# Tuning a nanobody against a Zooshikella peptidase-domain protein

The starting design is a nanobody that meets its target, a peptidase S24/S26A/S26B/S26C domain-containing protein from Zooshikella, with all three CDR loops and part of its framework. Every structure and binding change here is computed, and none is measured in a laboratory.

Target: MMQQATTPRFDHSIATRFPQLKQQFIEERVNLHNYIVKHPEATFIIEVSDDYMSAHHLKTGDLLIVDRSLKPAHGDIVVVSHHNQLLIRQLVVKELSAWLCTGSMTTADLAVKEDGIRILGVVTFSLSSKRG

Starting nanobody: EVQLVESGGGLVQPGGSLRLSCAASGFAISSYDMAWFRQAPGKEREFVAESLRDGIILYGASVVGRFTMSRDDSKNTVYLQMNSLRAEDTAVYYCAALKSSGFGREYDYWGQGTLVTVSS

Predicted structure:
């Protein structure tokens, strides 16, 4: 059995019967690992264990693809080590300060310069199961 | 003088197991994030696992569920238990140590490496 790591083709006959569906049939086979893990030499995967980042559509059970080779930038979702815990936060960079935020009014922001904070990588993808 | 010395590499069949050790001297690993990397011929160095000094352990996507990293601060040594080995795990495995924090993760010290060959 030969499987080619190429993009799946759309089936144009289906697109004719369902006009808004023609892009849903990818013409070449997608290798999901290669699509999601752009830099395998620098990537780790973690599971979200709480709902603090629900404002960013991350919920318990989601898998996060984290790339250690990316330099964190304003707006990035990052994985942070703080006080023996992994946290998921949005990096908010201001002219004189940088902060780690959930987007919730009820959760205090963390200053990046606070002792014991280490940014471990940038989240590039999140995977949510819709059935479980 | 700071040294990281890896050992435990060798030849193993697919599905087999190996345990690597990295003995540190010249510094206390309790103050460092300790990591394993690997490099196969013709490929870039790949992140395998990291044990942060505060106890958190991270695994690379290609090894999660198969490899287990541990540290023994009293022996100043870290370990990598490698199970369910595959041909693609063939590489030279390196131990590394990092003390700094903040954005970048440029490791301060590297070992010389130990060769792991997975071949039927």
């Amino acid at each position: 059995m030969m499987q080619q790591a190429t993009t799946p083709r759309f089936d144009h006959s289906i697109a004719t019967r369902f006009p808004q569906l023609k892009q849903q049939f990818i013409e070449e086979r997608v290798n999901l690992h290669n699509y999601i893990v752009k830099h395998p030499e620098a990537t780790f995967i973690i599971e979200v264990s709480d709902d603090y980042m629900s404002a960013h559509h991350l919920k318990t059970g989601d898998l996060l693809i984290v790339d250690r080779s990316l330099k964190p930038a304003h707006g990035d979702i990052v994985v942070v080590s703080h006080h023996n815990q992994l946290l998921i936060r949005q990096l908010v960079v201001k002219e004189l300060s940088a902060w780690l935020c959930t987007g919730s009014m009820t959760t205090a922001d963390l200053a990046v310069k606070e002792d014991g904070i280490r940014i471990l990588g940038v989240v590039t993808f999140s995977l949510s199961s819709k059935r479980g | 003088e700071v040294q990281l010395v890896e050992s435990g590499g060798g030849l193993v069949q697919p599905g087999g197991s190996l345990r690597l050790s990295c003995a540190a001297s010249g510094f206390a690993i309790s103050s460092y994030d300790m990591a394993w990397f690997r490099q196969a011929p013709g490929k870039e160095r790949e992140f395998v696992a990291e044990s942060l000094r505060d106890g958190i352990i991270l695994y690379g996507a290609s090894v999660v569920g198969r490899f287990t990293m541990s540290r023994d601060d009293s022996k100043n040594t870290v370990y990598l238990q490698m199970n369910s080995l595959r041909a693609e795990d063939t590489a030279v495995y390196y131990c590394a140590a990092l003390k700094s924090s903040g954005f970048g993760r440029e490791y301060d010290y590297w070992g010389q490496g130990t060769l792991v060959t997975v071949s039927s």

Residues are numbered sequentially along each chain. The binder's Asp33 and Asp54 form salt bridges with target Arg118, and its Glu50 with target Arg68. CDR2 covers target Phe44, Leu86 and Leu120, CDR3 reaches Pro72 and Ile119, and the framework pairs backbones with Glu41 and Thr43.

Each mutant is built on, and compared with, the best design so far: the incumbent. Swaps are always in the binder.

## CDR2 and the target's nonpolar side chains

Q: Leu52 rests on target Leu120, and Ser101 on target Arg118. What follows from changing leucine 52 to phenylalanine and serine 101 to lysine?

A: Predicted binding is weaker, and no reliable pose emerges. The ring may crowd its site, or lysine may repel Arg118.

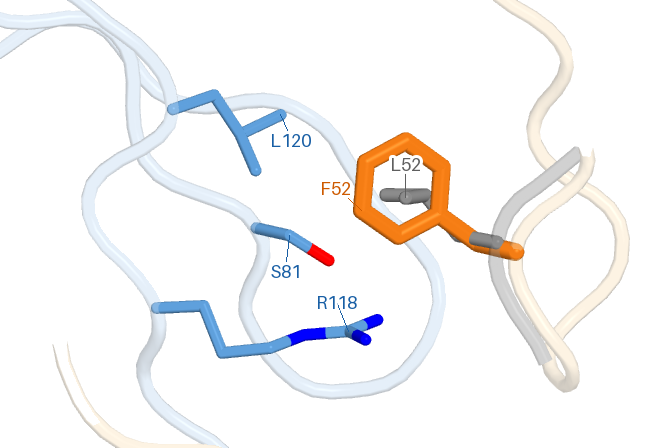
Leucine 52 to phenylalanine near target Ser81, Arg118 and Leu120, with the old side chain gray, the new one orange and the target blue. In every panel, a dashed line is a polar contact in that particular model; the text counts only contacts that most of the models share.

Q: Ile56 lies against target Asn84, Gln85 and Leu86, and Leu58 against target Phe44. What about isoleucine 56 to leucine with leucine 58 to glutamate?

A: The pair is predicted to destabilize the complex, leaving the pose uncertain. A charge against Phe44 is a plausible cost, though neither swap is tested alone.

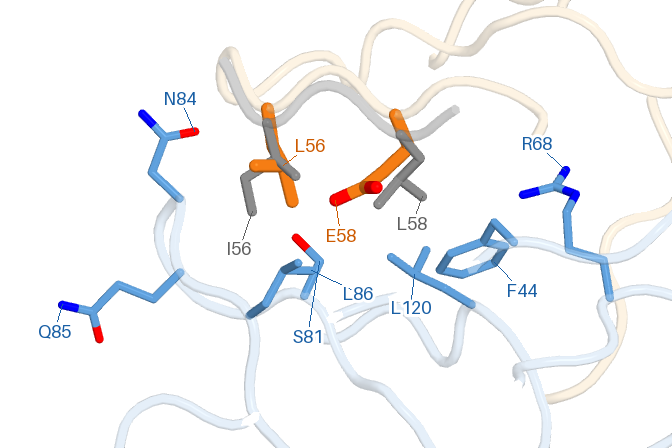
Isoleucine 56 to leucine and leucine 58 to glutamate, near target Phe44 and Leu86.

Q: At that same contact with target Phe44, how does leucine 58 to phenylalanine fare by itself?

A: This mutant is less likely to bind, by the model, which cannot place it with confidence. Being nonpolar is apparently not enough; size and shape probably matter too.

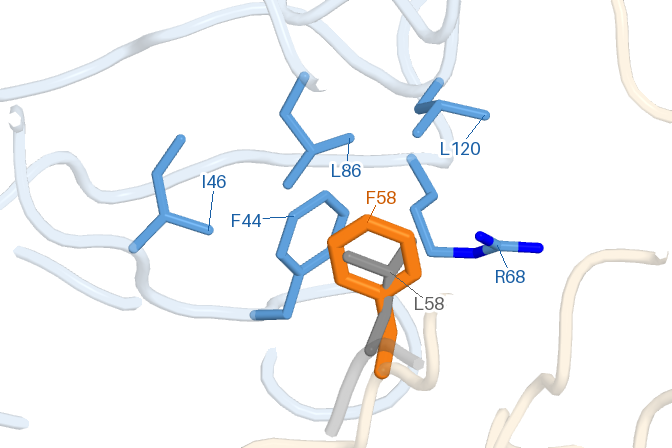
Leucine 58 to phenylalanine beside target Phe44, Ile46 and Leu86.

## CDR3 and the rim of CDR2

Q: Leu98 has no lasting target contact, while Phe103 sits on target Pro72 and Ile119. What do leucine 98 to isoleucine and phenylalanine 103 to leucine do?

A: Predicted binding is stronger, and both swaps enter the incumbent. Leu103 meets target Leu91, while Ile98 still has no steady partner. Binder Asp33 now presses on target Arg118, and binder Asp54 hydrogen-bonds to the target's Asn84 backbone. The loops may settle better, but neither swap can take sole credit.

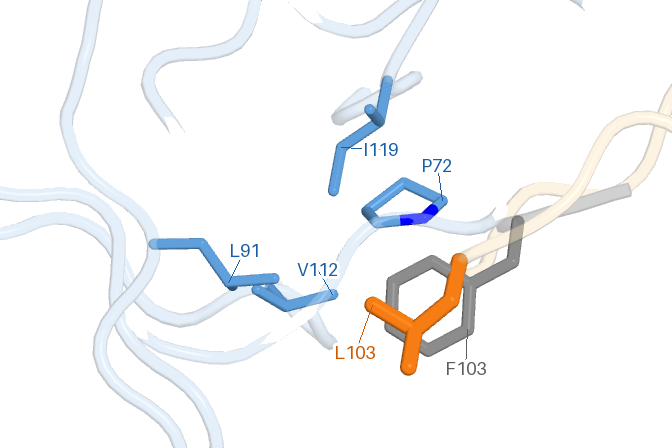
Phenylalanine 103 to leucine among target Pro72, Leu91, Val112 and Ile119.

Q: Arg105 touches target Leu120, close to the positive target residues Arg68 and Arg118. What happens on changing arginine 105 to asparagine?

A: The swap is predicted to stabilize the complex and is kept. Asn105 hydrogen-bonds to Arg118 and the Leu120 backbone, and binder Glu50 gains a salt bridge with Arg118. In this pose, a neutral amide probably relieves repulsion.

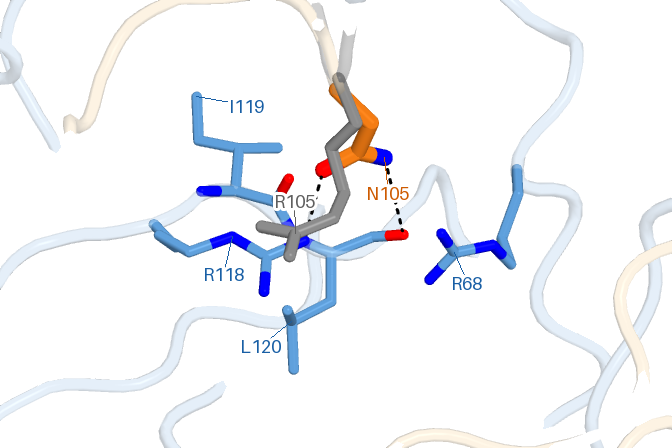
Arginine 105 to asparagine near target Arg68, Arg118 and Leu120.

Q: Gly55 only grazes target Asn84. What comes of glycine 55 to aspartate?

A: Predicted binding is essentially unchanged, so the incumbent stays. Aspartate also just brushes Asn84, suggesting a peripheral position.

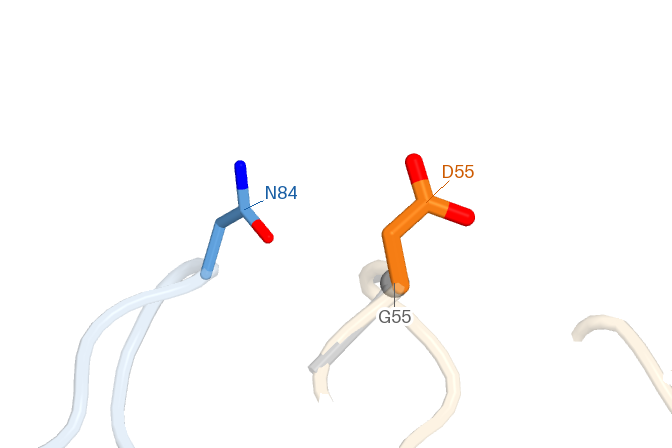
Glycine 55 to aspartate beside target Asn84.

Q: Leu103 leans on target Leu91. How does leucine 103 to tyrosine compare?

A: By the model, this mutant is more likely to bind, and it becomes the incumbent. Tyr103 lies on target Pro72 and Ile119. Binder Gly102 pairs backbones with target Ile117 and Ile119, and the backbone of binder Gly104 bonds to target Arg118. The ring may hold the loop against the target's strand edge.

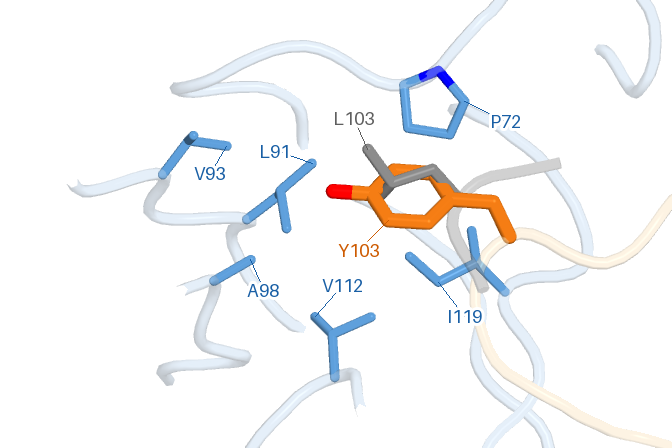
Leucine 103 to tyrosine near target Pro72, Leu91 and Ile119.

## The loops around target Arg118

Q: Leu58 covers target Phe44, and Gly102 pairs with the target backbone at Ile117 and Ile119. What about leucine 58 to proline with glycine 102 to proline?

A: Predicted binding is much weaker. Pro58 still meets Phe44, but Pro102 keeps only the Ile119 bond. Binder Tyr103 leaves target Pro72, and binder Gly104 loses its backbone bond to Ile119. Proline is rigid and lacks an amide hydrogen, so it likely disturbs the pairing.

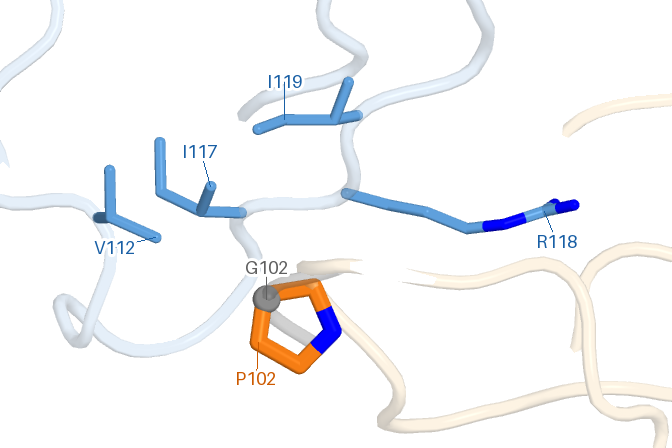
Glycine 102 to proline beside target Ile117, Arg118 and Ile119.

Q: Leu52 contacts target Leu120, and Tyr107 hydrogen-bonds to target Arg68 and Arg118. What follows from leucine 52 to asparagine and tyrosine 107 to tryptophan?

A: Together they are predicted to destabilize the complex. Asn52 bonds to the target's His83 backbone instead, and Trp107 hardly reaches either arginine. Losing nonpolar packing and the tyrosine hydroxyl could both contribute.

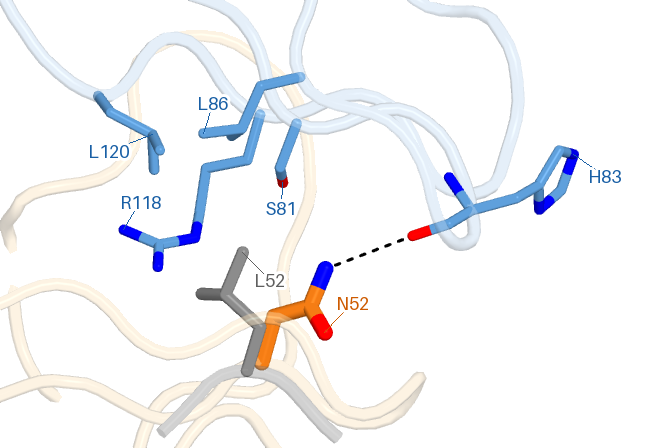
Leucine 52 to asparagine near target His83 and Leu120.

Q: Leu58 meets target Phe44, and Ser100 skims target Ile117 and Arg118. Asn105 and Tyr107 both hydrogen-bond to target Arg68 and Arg118. How do leucine 58 to isoleucine, serine 100 to alanine, asparagine 105 to histidine and tyrosine 107 to arginine fare?

A: The mutant is far less likely to bind, by the model, and has no dependable pose. Trading hydrogen-bond partners for added positive charge may be responsible.

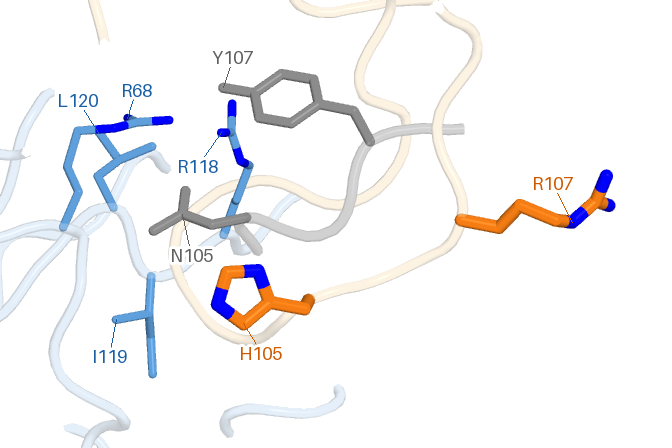
Asparagine 105 to histidine and tyrosine 107 to arginine, overlaid on the earlier pose near target Arg68 and Arg118.

Q: Ser101 brushes target Ile117, Tyr103 rests on target Pro72 and Ile119, and Gly104 and Asn105 both bond to target Arg118 and nearby backbone. What about serine 101 to glycine, tyrosine 103 to phenylalanine, glycine 104 to serine and asparagine 105 to arginine?

A: Predicted binding falls sharply. Phe103 moves toward target Leu91, Ala98 and Val112, Ser104 has no steady contact, and Arg105 sits near both target arginines. Binder Glu50 loses its bridge to Arg118. The loop seems to slip out of register, though no single swap can be blamed.

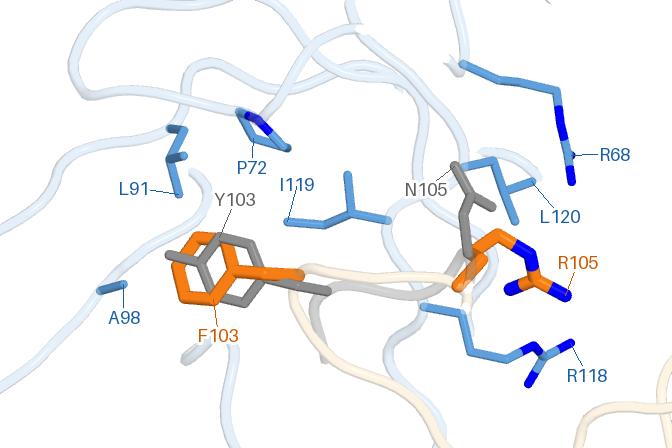
Tyrosine 103 to phenylalanine and asparagine 105 to arginine, with target Arg68, Pro72, Leu91 and Arg118.

Q: Asp33 bridges to target Arg118, Leu52 touches target Leu120, Asp54 bonds to target Asn84, and Gly102 pairs with the target's strand. What results from aspartate 33 to asparagine, leucine 52 to glutamate, aspartate 54 to asparagine and glycine 102 to aspartate?

A: The set is predicted to destabilize the complex greatly. Glu52 bridges to Arg118 and Asn54 bonds to target Ser81 and His83, but Asn33 scarcely reaches Arg118. Positions 102 and 104 lose their backbone bonds, which the new polar contacts apparently cannot replace.

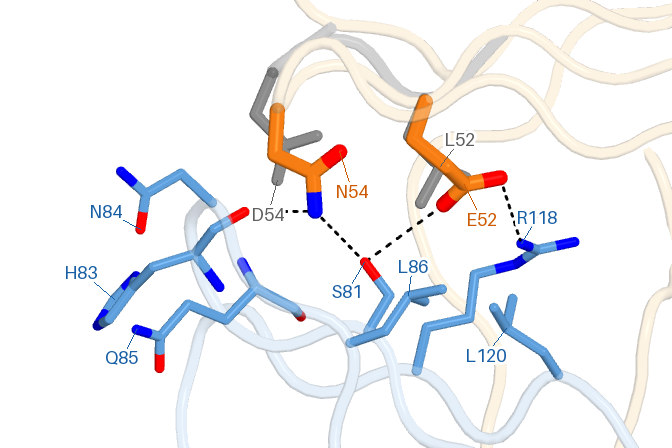
Aspartate 54 to asparagine and leucine 52 to glutamate, near target Ser81, His83 and Arg118.

## CDR1, CDR3 and the framework

Q: Ala28 and Glu106 lack steady contacts, Ser101 grazes target Ile117, and Asn105 bonds to target Arg68, Arg118 and Leu120. What about alanine 28 to threonine, serine 101 to threonine, asparagine 105 to arginine and glutamate 106 to serine?

A: Predicted binding is stronger, and all four carry forward. The pose shifts: Thr101 lies on Arg118, Arg105 lies on Arg68, and Thr28 and Ser106 have no lasting partners. Binder Phe37 reaches target Glu41, while binder Glu44 and Glu46 meet target Pro40. The new packing may offset Arg105's repulsion, but the contacts do not single out a cause.

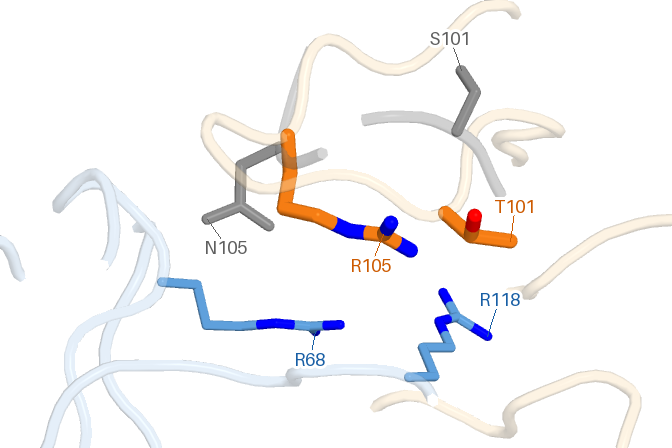
Asparagine 105 to arginine and serine 101 to threonine near target Arg68 and Arg118, with the old binder overlaid on the new pose.

Q: Gly104 now pairs backbones with target Arg68. What does glycine 104 to phenylalanine do?

A: Predicted binding is about level, and the swap is not kept. Phe104 only skims Arg68, while binder Arg45 gains a salt bridge with target Glu41. The loss and gain may cancel.

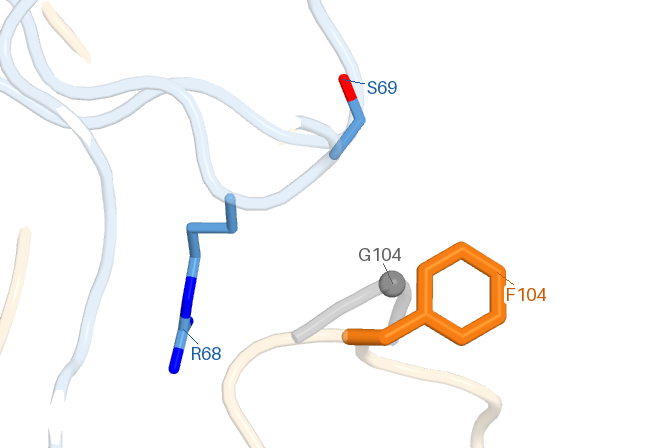
Glycine 104 to phenylalanine beside target Arg68 and Ser69.

Q: Asp33 forms a salt bridge with target Arg118. How does aspartate 33 to tyrosine fare?

A: Predicted binding is far weaker, with no trustworthy pose. The bulky, neutral ring cannot make that bridge, which is probably an anchor.

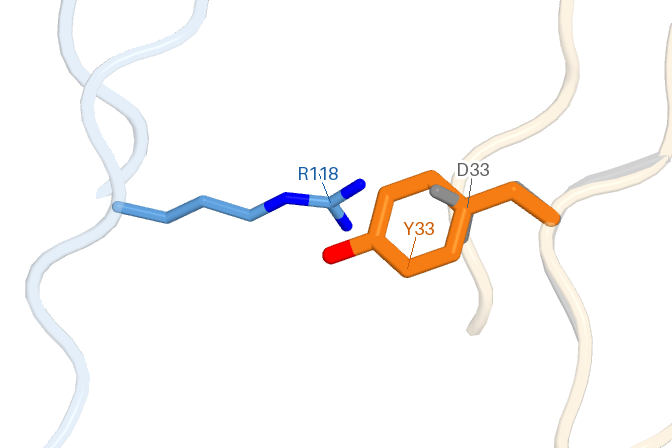
Aspartate 33 to tyrosine, overlaid on the earlier pose beside target Arg118.

## What the target wants

The best design carries Thr28, Ile98, Thr101, Tyr103 and Ser106, with Arg105 restored. It is far more likely to bind than the start, by the model, and its predicted interface is confident.

Final nanobody: EVQLVESGGGLVQPGGSLRLSCAASGFTISSYDMAWFRQAPGKEREFVAESLRDGIILYGASVVGRFTMSRDDSKNTVYLQMNSLRAEDTAVYYCAAIKSTGYGRSYDYWGQGTLVTVSS

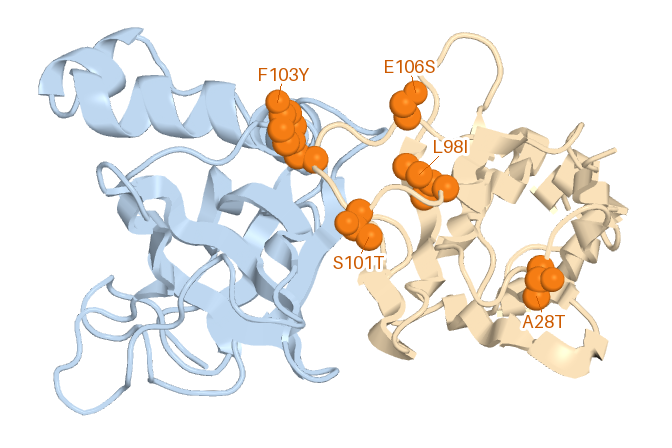
The final complex, with the target pale blue, the binder pale orange and side chains that differ from the start as orange spheres.

The predictions favor acidic partners for the target's arginines: binder Asp33 for Arg118 and binder Glu50 for Arg68. They favor keeping aliphatic Leu52, Ile56 and Leu58 over target Leu120, Leu86 and Phe44, with framework backbone pairing along target Pro40 to Ile45.

In CDR3, they favor tyrosine at 103 against target Pro72, and glycine at 102. Position 105 depends on context: asparagine is preferred in the earlier pose, while arginine is accommodated in the shifted one.

They argue against a ring at 33 or 58. More tentatively, since these swaps come in groups, they disfavor polar residues at 52, proline in the contact loops and replacing Tyr107.